The target is a barstar from Actinomadura, a member of the family of small proteins that inhibit the ribonuclease barnase. Its site is a largely helical surface of hydrophobic and charged side chains, bordered by a loop and the C-terminal tail.

Target sequence: MTSLPPWLTLTSDPVRAAVDGHACRTRAALFHEAARALGFPDYFGHNWDAFLDCLRDLDRPVLTVARADELLAEEDPRDLAILLEILAERDVPTTLATASERMPGLRTRLAAALPSPER

The binder is a 118-residue nanobody, numbered sequentially rather than by an antibody scheme.

Starting sequence: QVKLEESGGGLVQAGGSLRLSCAASGSIPSIYSIGWFRQAPGKEREFVADIFGLRGRLYYADSVKGRFTIYRDNYKNTVYLQMNSLKPEDTAVYYCNAFSLSSMEDYWGQGTQVTVSS

Predicted complex (target, then binder):
């Protein structure tokens, strides 16, 4: 937690999640669920560029994800990296929750997806 | 679709300089990263430099740090690679590469030859 960016929180505690990572294993499914949960407009284009634009237009959005180890798990790792950079760019307070036994897998994916000086 | 056109390659003496240009057209607003790779005869294509991500961080391969500079003209959708203190081992075909947020695809130019003679 203390080594994470200030907008990002990991927890194994119960949460009230806006989206369920199990329902967001693909990019397309995430766009559908996020649009519903965050209230994106009808013209949302269902791509990362459009996702960034829609988040930019929201007033103080927050995101809480249950079973976060499954988020975008069927996609190329670049998708998770892009999601995290968009959330960072918009400073969206984000809580990623999963069971204690699945937390190490989530942390591994986050370590690979968060930016580093070396790339 | 994104179309990339490289220019600026050529023959130069060791110690010399060249500036490569990569002009991007098409679905330009969607570009997430843009930069340069190179491939010497008989070798695998290798990373040289890019402007990466939403914040435009600059990354360089160790072999070119301090000699090459990548930069972007915000008005022309053009990325440049200034190559100084060129060495014979910099001889390669240099490819522009861009990654699109809209398509989630990599796009490649056709390449421009850089030859550094000793």
């Amino acid at each position: 937690m203390t080594s994470l960016p200030p907008w990002l929180t990991l927890t194994s505690d119960p949460v009230r999640a806006a989206v369920d990572g199990h329902a967001c294993r693909t990019r397309a499914a995430l766009f559908h669920e996020a649009a519903r949960a965050l209230g994106f407009p009808d013209y949302f284009g269902h791509n990362w560029d459009a996702f960034l634009d829609c988040l930019r237009d929201l007033d103080r959005p927050v995101l809480t994800v249950a079973r976060a180890d499954e988020l975008l798990a069927e996609e190329d790792p670049r998708d998770l990296a892009i999601l995290l950079e968009i959330l960072a760019e918009r400073d969206v307070p984000t809580t990623l929750a999963t069971a204690s036994e699945r937390m190490p897998g989530l942390r591994t994916r986050l370590a690979a997806a968060l930016p580093s000086p070396e790339r | 679709q994104v179309k990339l056109e490289e220019s600026g390659g050529g023959l130069v003496q060791a110690g010399g300089s060249l500036r490569l240009s990569c002009a991007a057209s098409g679905s330009i607003p969607s570009i997430y990263s843009i930069g340069w790779f190179r491939q010497a005869p008989g070798k695998e294509r290798e990373f040289v430099a890019d402007i990466f991500g939403l914040r435009g961080r600059l990354y360089y391969a160790d072999s070119v740090k301090g000699r090459f500079t990548i930069y972007r003209d915000n008005y022309k959708n053009t990325v440049y690679l200034q190559m100084n203190s060129l060495k014979p081992e910099d001889t390669a075909v240099y490819y522009c590469n861009a990654f699109s947020l809209s398509s989630m695809e990599d796009y490649w130019g056709q390449g421009t030859q850089v030859t550094v003679s000793s």

All structures here are predicted, and every outcome is computed from them rather than measured. Each trial modifies the best design so far and is compared with it.

Trial 1 is D50E+Y59F+S102G. In the binder's CDR2, Asp50 forms a salt bridge with target Arg119, while Tyr59 hydrogen-bonds to the backbone of target Ser116 and rests against Glu118 and Arg119. Ser102 in CDR3 grazes target Asn47 and Asp49. Predicted binding comes out weaker than for the starting design. The variant has no reliable placement, and no single substitution can be blamed.

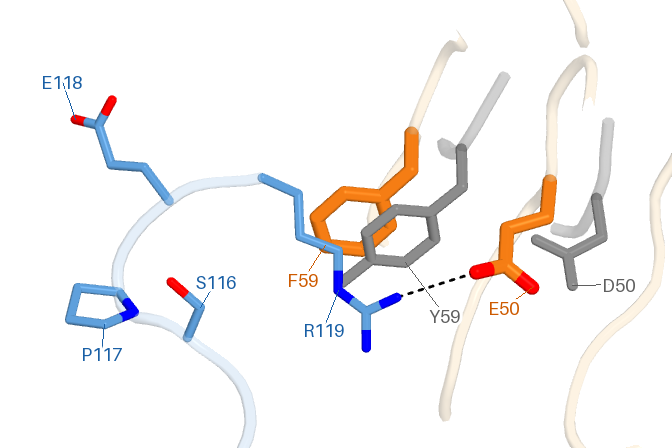
Y59F and D50E near target Ser116, Glu118 and Arg119, with old side chains gray, new ones orange and target residues blue. Throughout, dashed lines are the polar contacts of just the one model drawn; only those that persist from model to model count as bonds in the text.

Trial 2 is S30P+D50S+L101P. Ser30 in CDR1 brushes target Asp49, Asp50 pairs with target Arg119, and Leu101 in CDR3 lies against target Trp48, Asp49 and Ile82. The calculations indicate that this set strongly disfavors complex formation. No dependable pose emerges. Losing a charge pair, losing leucine's packing and constraining two loops with proline could each contribute.

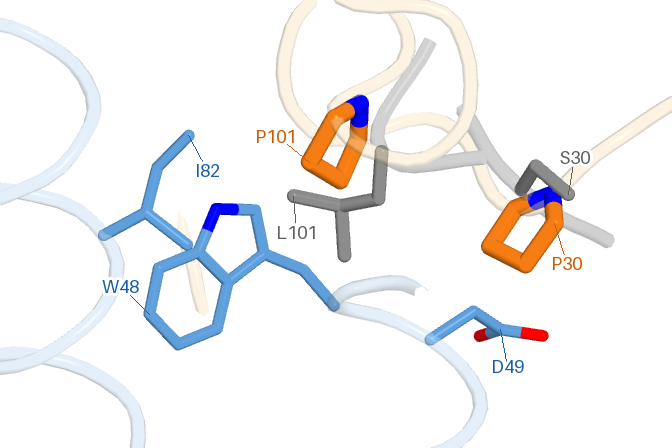
L101P and S30P, overlaid on the earlier pose, with target Trp48, Asp49 and Ile82.

Trial 3 is M104V, at a CDR3 methionine that contacts target Arg27, Trp48 and Ile82. The modelled complex seems much more loosely bound, and its geometry is uncertain. Short, branched valine probably cannot reach the surface that flexible methionine covers.

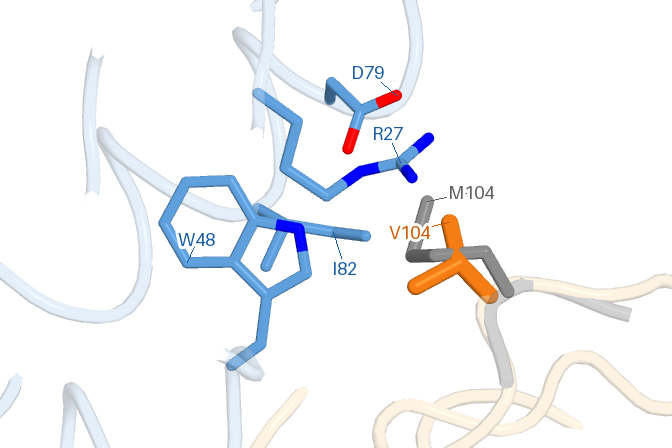
M104V beside target Arg27, Trp48 and Ile82.

Trial 4 is R55T+F99M+D106T. Arg55 in CDR2 makes a salt bridge with target Glu89. In CDR3, Phe99 sits against target Arg78 and Ile82, and Asp106 pairs with that same arginine. All told, the variant is predicted to bind far more weakly, without a settled orientation. Two salt bridges and an aromatic ring go at once, so their costs cannot be separated.

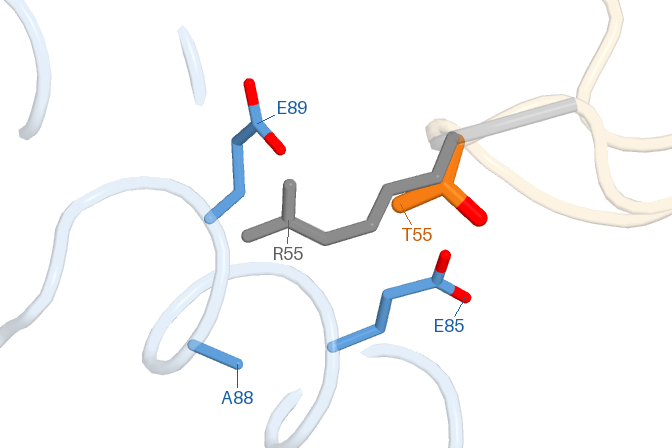
R55T, overlaid on the earlier pose, near target Glu85, Ala88 and Glu89.

Trial 5 is Y32R+F52Y+R57T. Tyr32 in CDR1 contacts target Ile82 and Glu85 and hydrogen-bonds to the latter. In CDR2, Phe52 leans on target Arg119, and Arg57 skims target Pro115 and Ser116. The computed affinity trails that of the starting design by a wide margin. The pose is unresolved; losing Tyr32's ring and hydroxyl is a plausible cause, though untested alone.

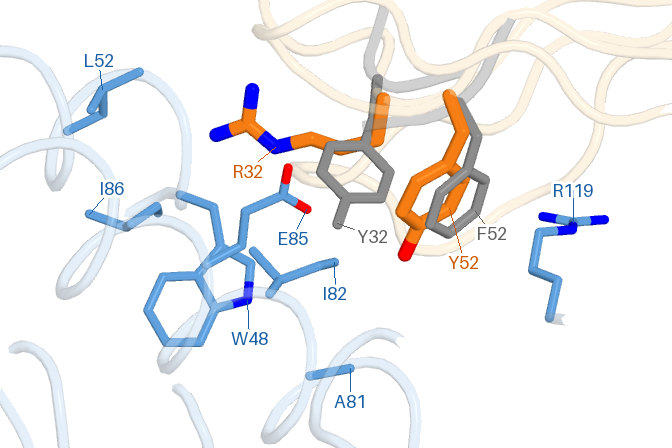
Y32R and F52Y, overlaid on the earlier pose, with target Ile82, Glu85 and Arg119.

Trial 6 is L58I, at a CDR2 position with no consistent target contact. There is reason to expect that it makes binding neither stronger nor weaker. Isoleucine also stays clear of the target, which likely explains the indifference. The starting design is kept.

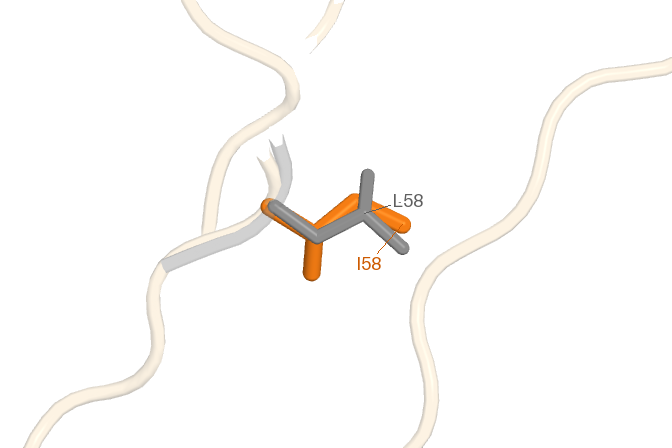
L58I, with no target residue near enough to draw.

Trial 7 is F99E+M104D+D106K, all in CDR3. Phe99 and Met104 cover target Ile82 and its neighbors, and Asp106 pairs with target Arg78. Predicted binding comes out weaker than for the best design so far, with no trustworthy pose. Two acids on a partly hydrophobic patch and a lysine in place of an arginine's partner are all possible liabilities.

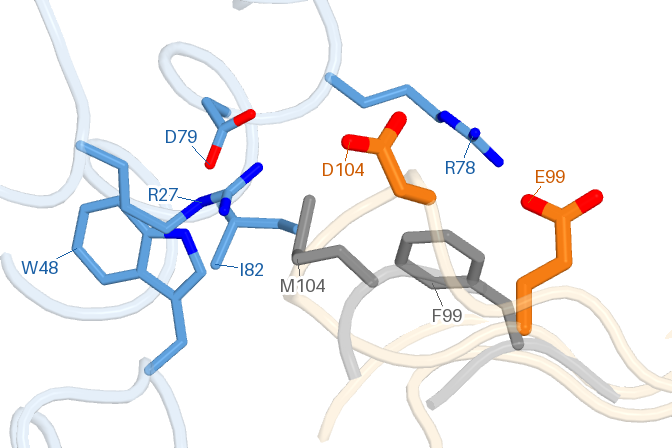
M104D and F99E, overlaid on the earlier pose, near target Arg27, Trp48, Arg78 and Ile82.

Trial 8 is M104K, again replacing the methionine against target Arg27, Trp48 and Ile82. The calculations indicate that it strongly disfavors the complex, and the binder cannot be placed with confidence. Lysine has the reach that valine lacks, but its charge probably suits neither the hydrophobic surface nor nearby Arg27.

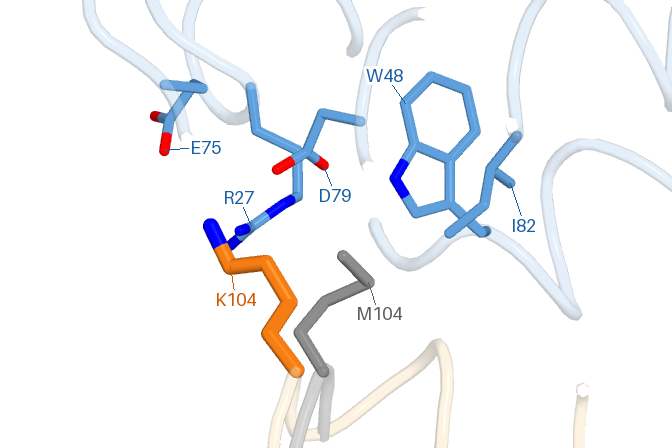
M104K, overlaid on the earlier pose, with target Arg27, Trp48 and Ile82.

Trial 9 is F99Y, adding a hydroxyl to the ring that contacts target Arg78 and Ile82. The modelled complex seems much more tightly bound, and this becomes the best design so far. Tyr99 keeps both contacts. Binder Leu101 gains backbone-to-backbone hydrogen bonds with target Trp48 and Asp49, while binder Met104 leaves Ile82 and reaches target Phe31. The hydroxyl has no evident partner, so the gain may come from a better-seated CDR3.

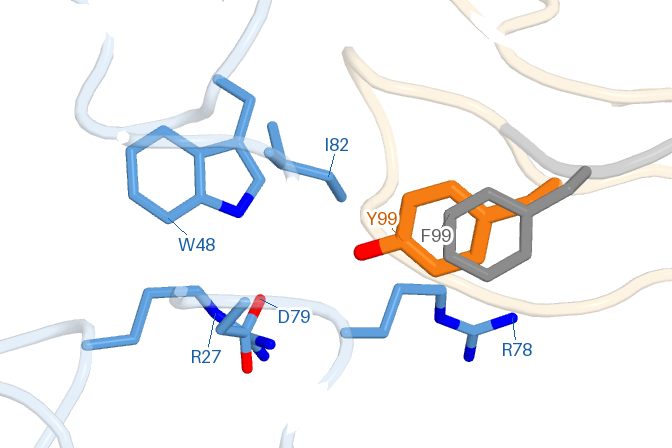
F99Y among target Trp48, Arg78, Asp79 and Ile82.

Trial 10 is Y99A, removing that ring from target Arg78 and Ile82. All told, the variant is predicted to bind far more weakly. Its placement is uncertain, presumably because a methyl group leaves empty the space the ring filled.

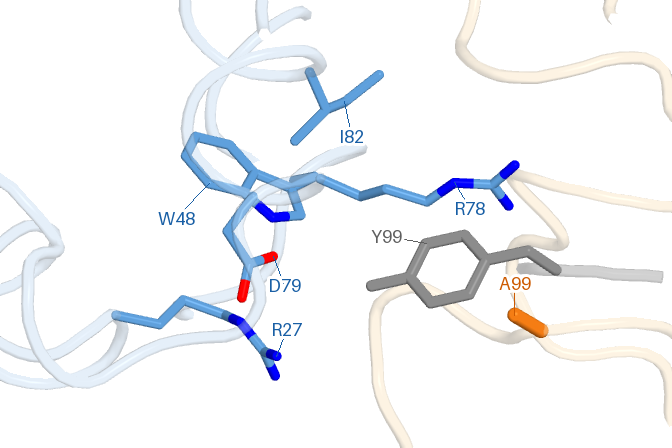
Y99A near target Arg78 and Ile82.

Trial 11 is G53D, at a CDR2 glycine in glancing contact with target Glu85. The computed affinity trails that of the best design so far. Asp53 presses against Glu85, bringing two negative charges together, and binder Tyr32 loses its hydrogen bond to that glutamate. Repulsion and crowding are the likely costs.

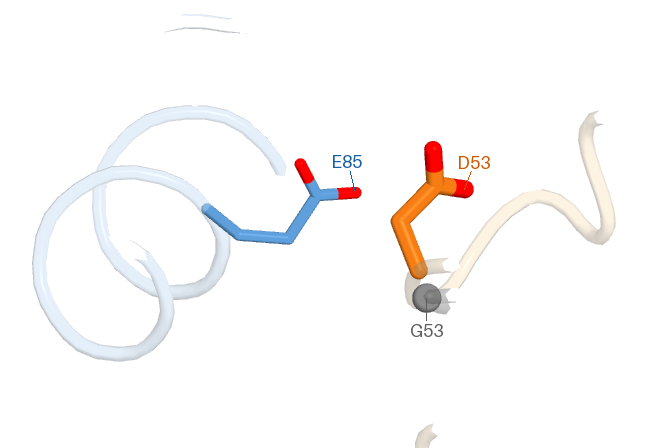
G53D beside target Glu85.

Trial 12 is M104T, where the methionine now contacts target Arg27, Phe31, Asn47 and Trp48. There is reason to expect much weaker binding, and no convincing pose is found. Threonine is short and branched like valine, and polar too, which reinforces the inference that this spot needs a long, nonpolar chain.

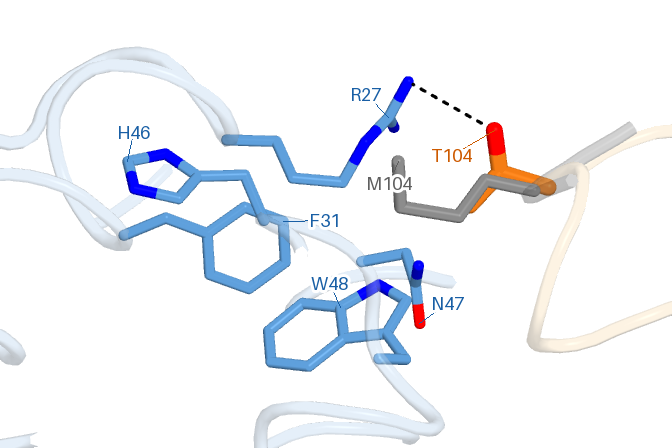
M104T with target Arg27, Phe31, Asn47 and Trp48.

Trial 13 is G53V+Y59F+S102V. All three old residues touch the target only lightly: Gly53 at Glu85, Tyr59 at Ser116 and Glu118, and Ser102 at Asn47 and Asp49. Predicted binding comes out stronger than for the best design so far, and all three are carried forward alongside F99Y. Phe59 meets target Pro115 and Val102 rests on target Asp49, while Val53 has no lasting contact. Binder Arg55 now pairs with target Glu85 and lies along Ala88 and Glu89. However, binder Tyr32 and Leu54 lose their hydrogen bonds to Glu85, and Leu54 leaves target Leu52. The added packing may outweigh these losses, but the credit belongs to the set.

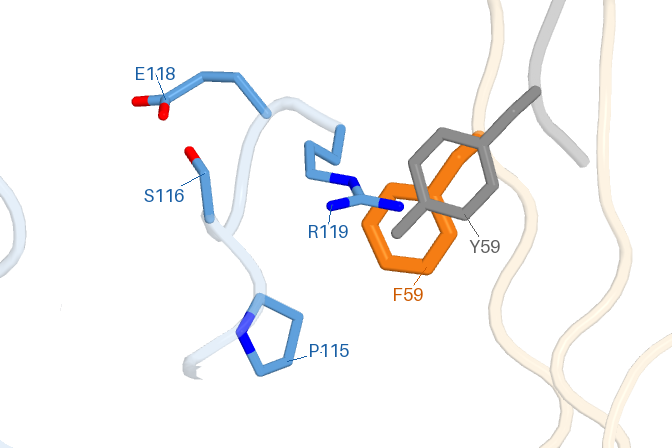
Y59F near target Pro115, Ser116, Glu118 and Arg119.

Trial 14 is R55K, replacing the arginine that pairs with target Glu85 and lies along Ala88 and Glu89. The calculations indicate that it disfavors complex formation. Lys55 contacts Glu89 and forms a salt bridge with it. Binder Tyr32 recovers its bond to Glu85, but binder Leu54 loses target Ile86. Positive charge alone seems insufficient, perhaps because arginine's broader head covers more of this acidic helix.

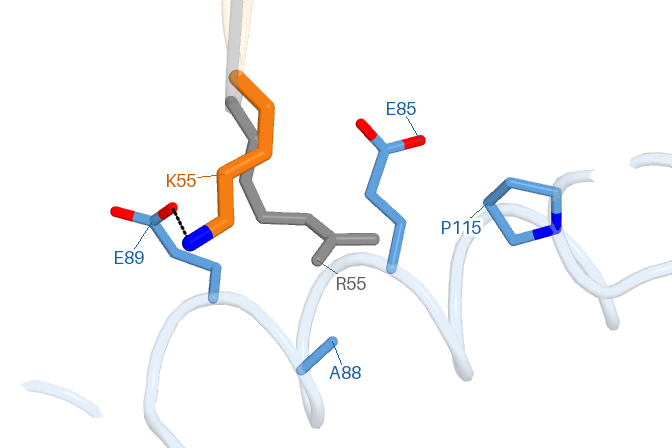
R55K with target Glu85, Ala88 and Glu89.

Trial 15 is Y99I, exchanging the ring against target Arg78 and Ile82 for a branched aliphatic chain. The modelled complex seems much more loosely bound, with no well-defined arrangement. Hydrophobicity is apparently not enough here; a flat ring probably fits best against the arginine and isoleucine.

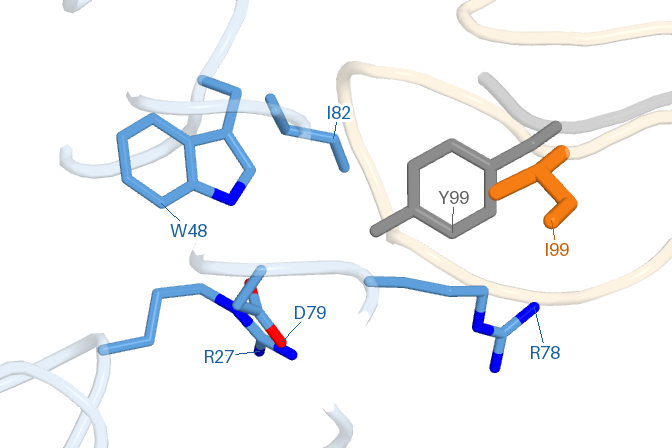
Y99I beside target Arg78 and Ile82.

Trial 16 is V53G, restoring glycine where valine makes no sustained target contact. All told, the variant is predicted to bind more strongly, and it becomes the best design so far. Gly53 again grazes target Glu85, and binder Tyr32 regains its hydrogen bond there. Binder Asp50 and Phe52 re-engage target Arg119, although Arg55 gives up its trial 13 contacts. As with aspartate, a side chain at 53 appears to disturb its neighbors. The earlier gain therefore seems to come from Y59F and S102V, whose shares remain unknown.

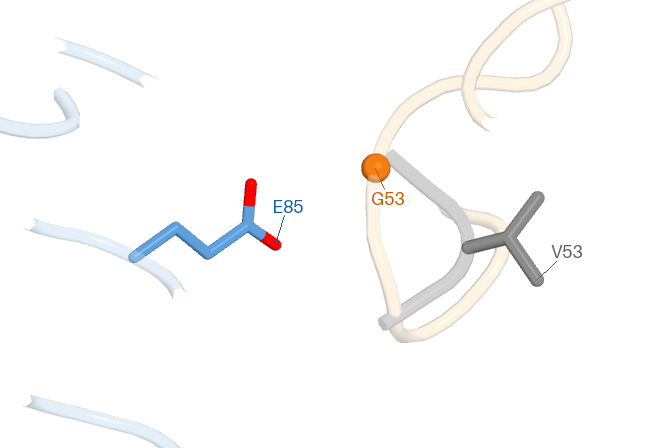
V53G next to target Glu85.

Trial 17 is L101I. The leucine contacts target Trp48, Asp49 and Ile82, and its backbone hydrogen-bonds to the first two. The computed affinity falls far behind that of the best design so far, and the pose becomes unreliable. Branching next to the backbone may spoil both the side-chain fit and the loop shape those bonds need.

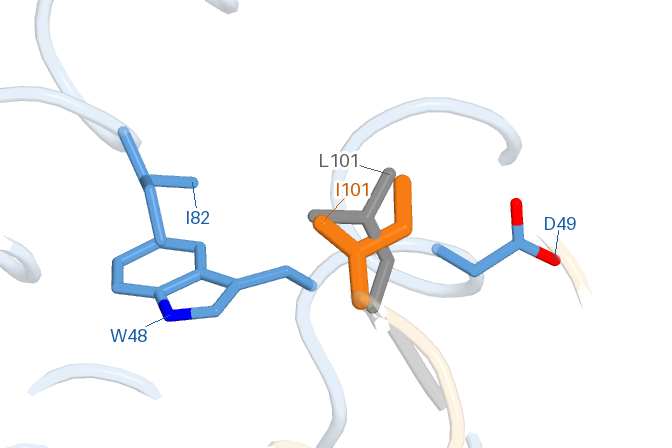
L101I with target Trp48, Asp49 and Ile82.

The best design overall comes from trial 16 and carries Y59F+F99Y+S102V. Its interface is modelled with confidence, and its predicted binding is far stronger than that of the start.

Final sequence: QVKLEESGGGLVQAGGSLRLSCAASGSIPSIYSIGWFRQAPGKEREFVADIFGLRGRLFYADSVKGRFTIYRDNYKNTVYLQMNSLKPEDTAVYYCNAYSLVSMEDYWGQGTQVTVSS

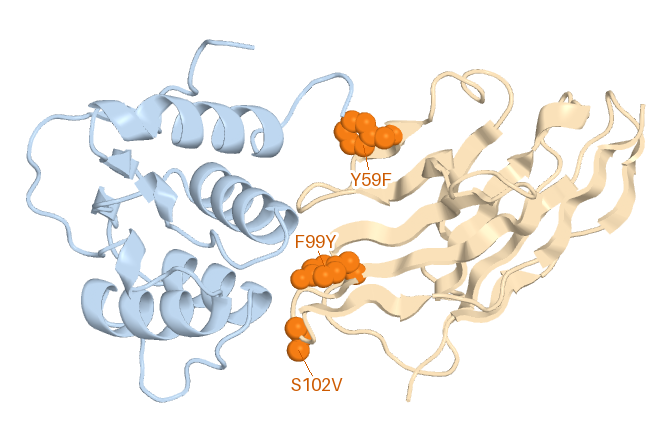
The final complex, with the target pale blue, the binder pale orange and side chains that differ from the start as orange spheres.

The predictions favor a binder whose CDR3 closely fits the target's Trp48 and Ile82 patch. They call for an aromatic ring at 99, preferably tyrosine, against target Arg78 and Ile82. Leucine is preferred at 101, with its backbone bonded to target Trp48 and Asp49, and methionine at 104, reaching target Arg27, Phe31 and Trp48. On the target's acidic helix, they favor Arg55 facing Glu89, and Gly53 leaving room for binder Tyr32 and Leu54 to bond to Glu85.

At the edges, binder Phe59 and Val102 are favored as a pair, contacting target Arg119 and Asp49 respectively. The salt bridges from binder Asp50 to target Arg119 and binder Asp106 to target Arg78 look worth keeping, though neither is tested alone. The predictions argue against short or charged residues at 104, nonaromatic ones at 99, and added bulk or negative charge at 53. Even conservative swaps, such as isoleucine at 101 or lysine at 55, are predicted to weaken binding.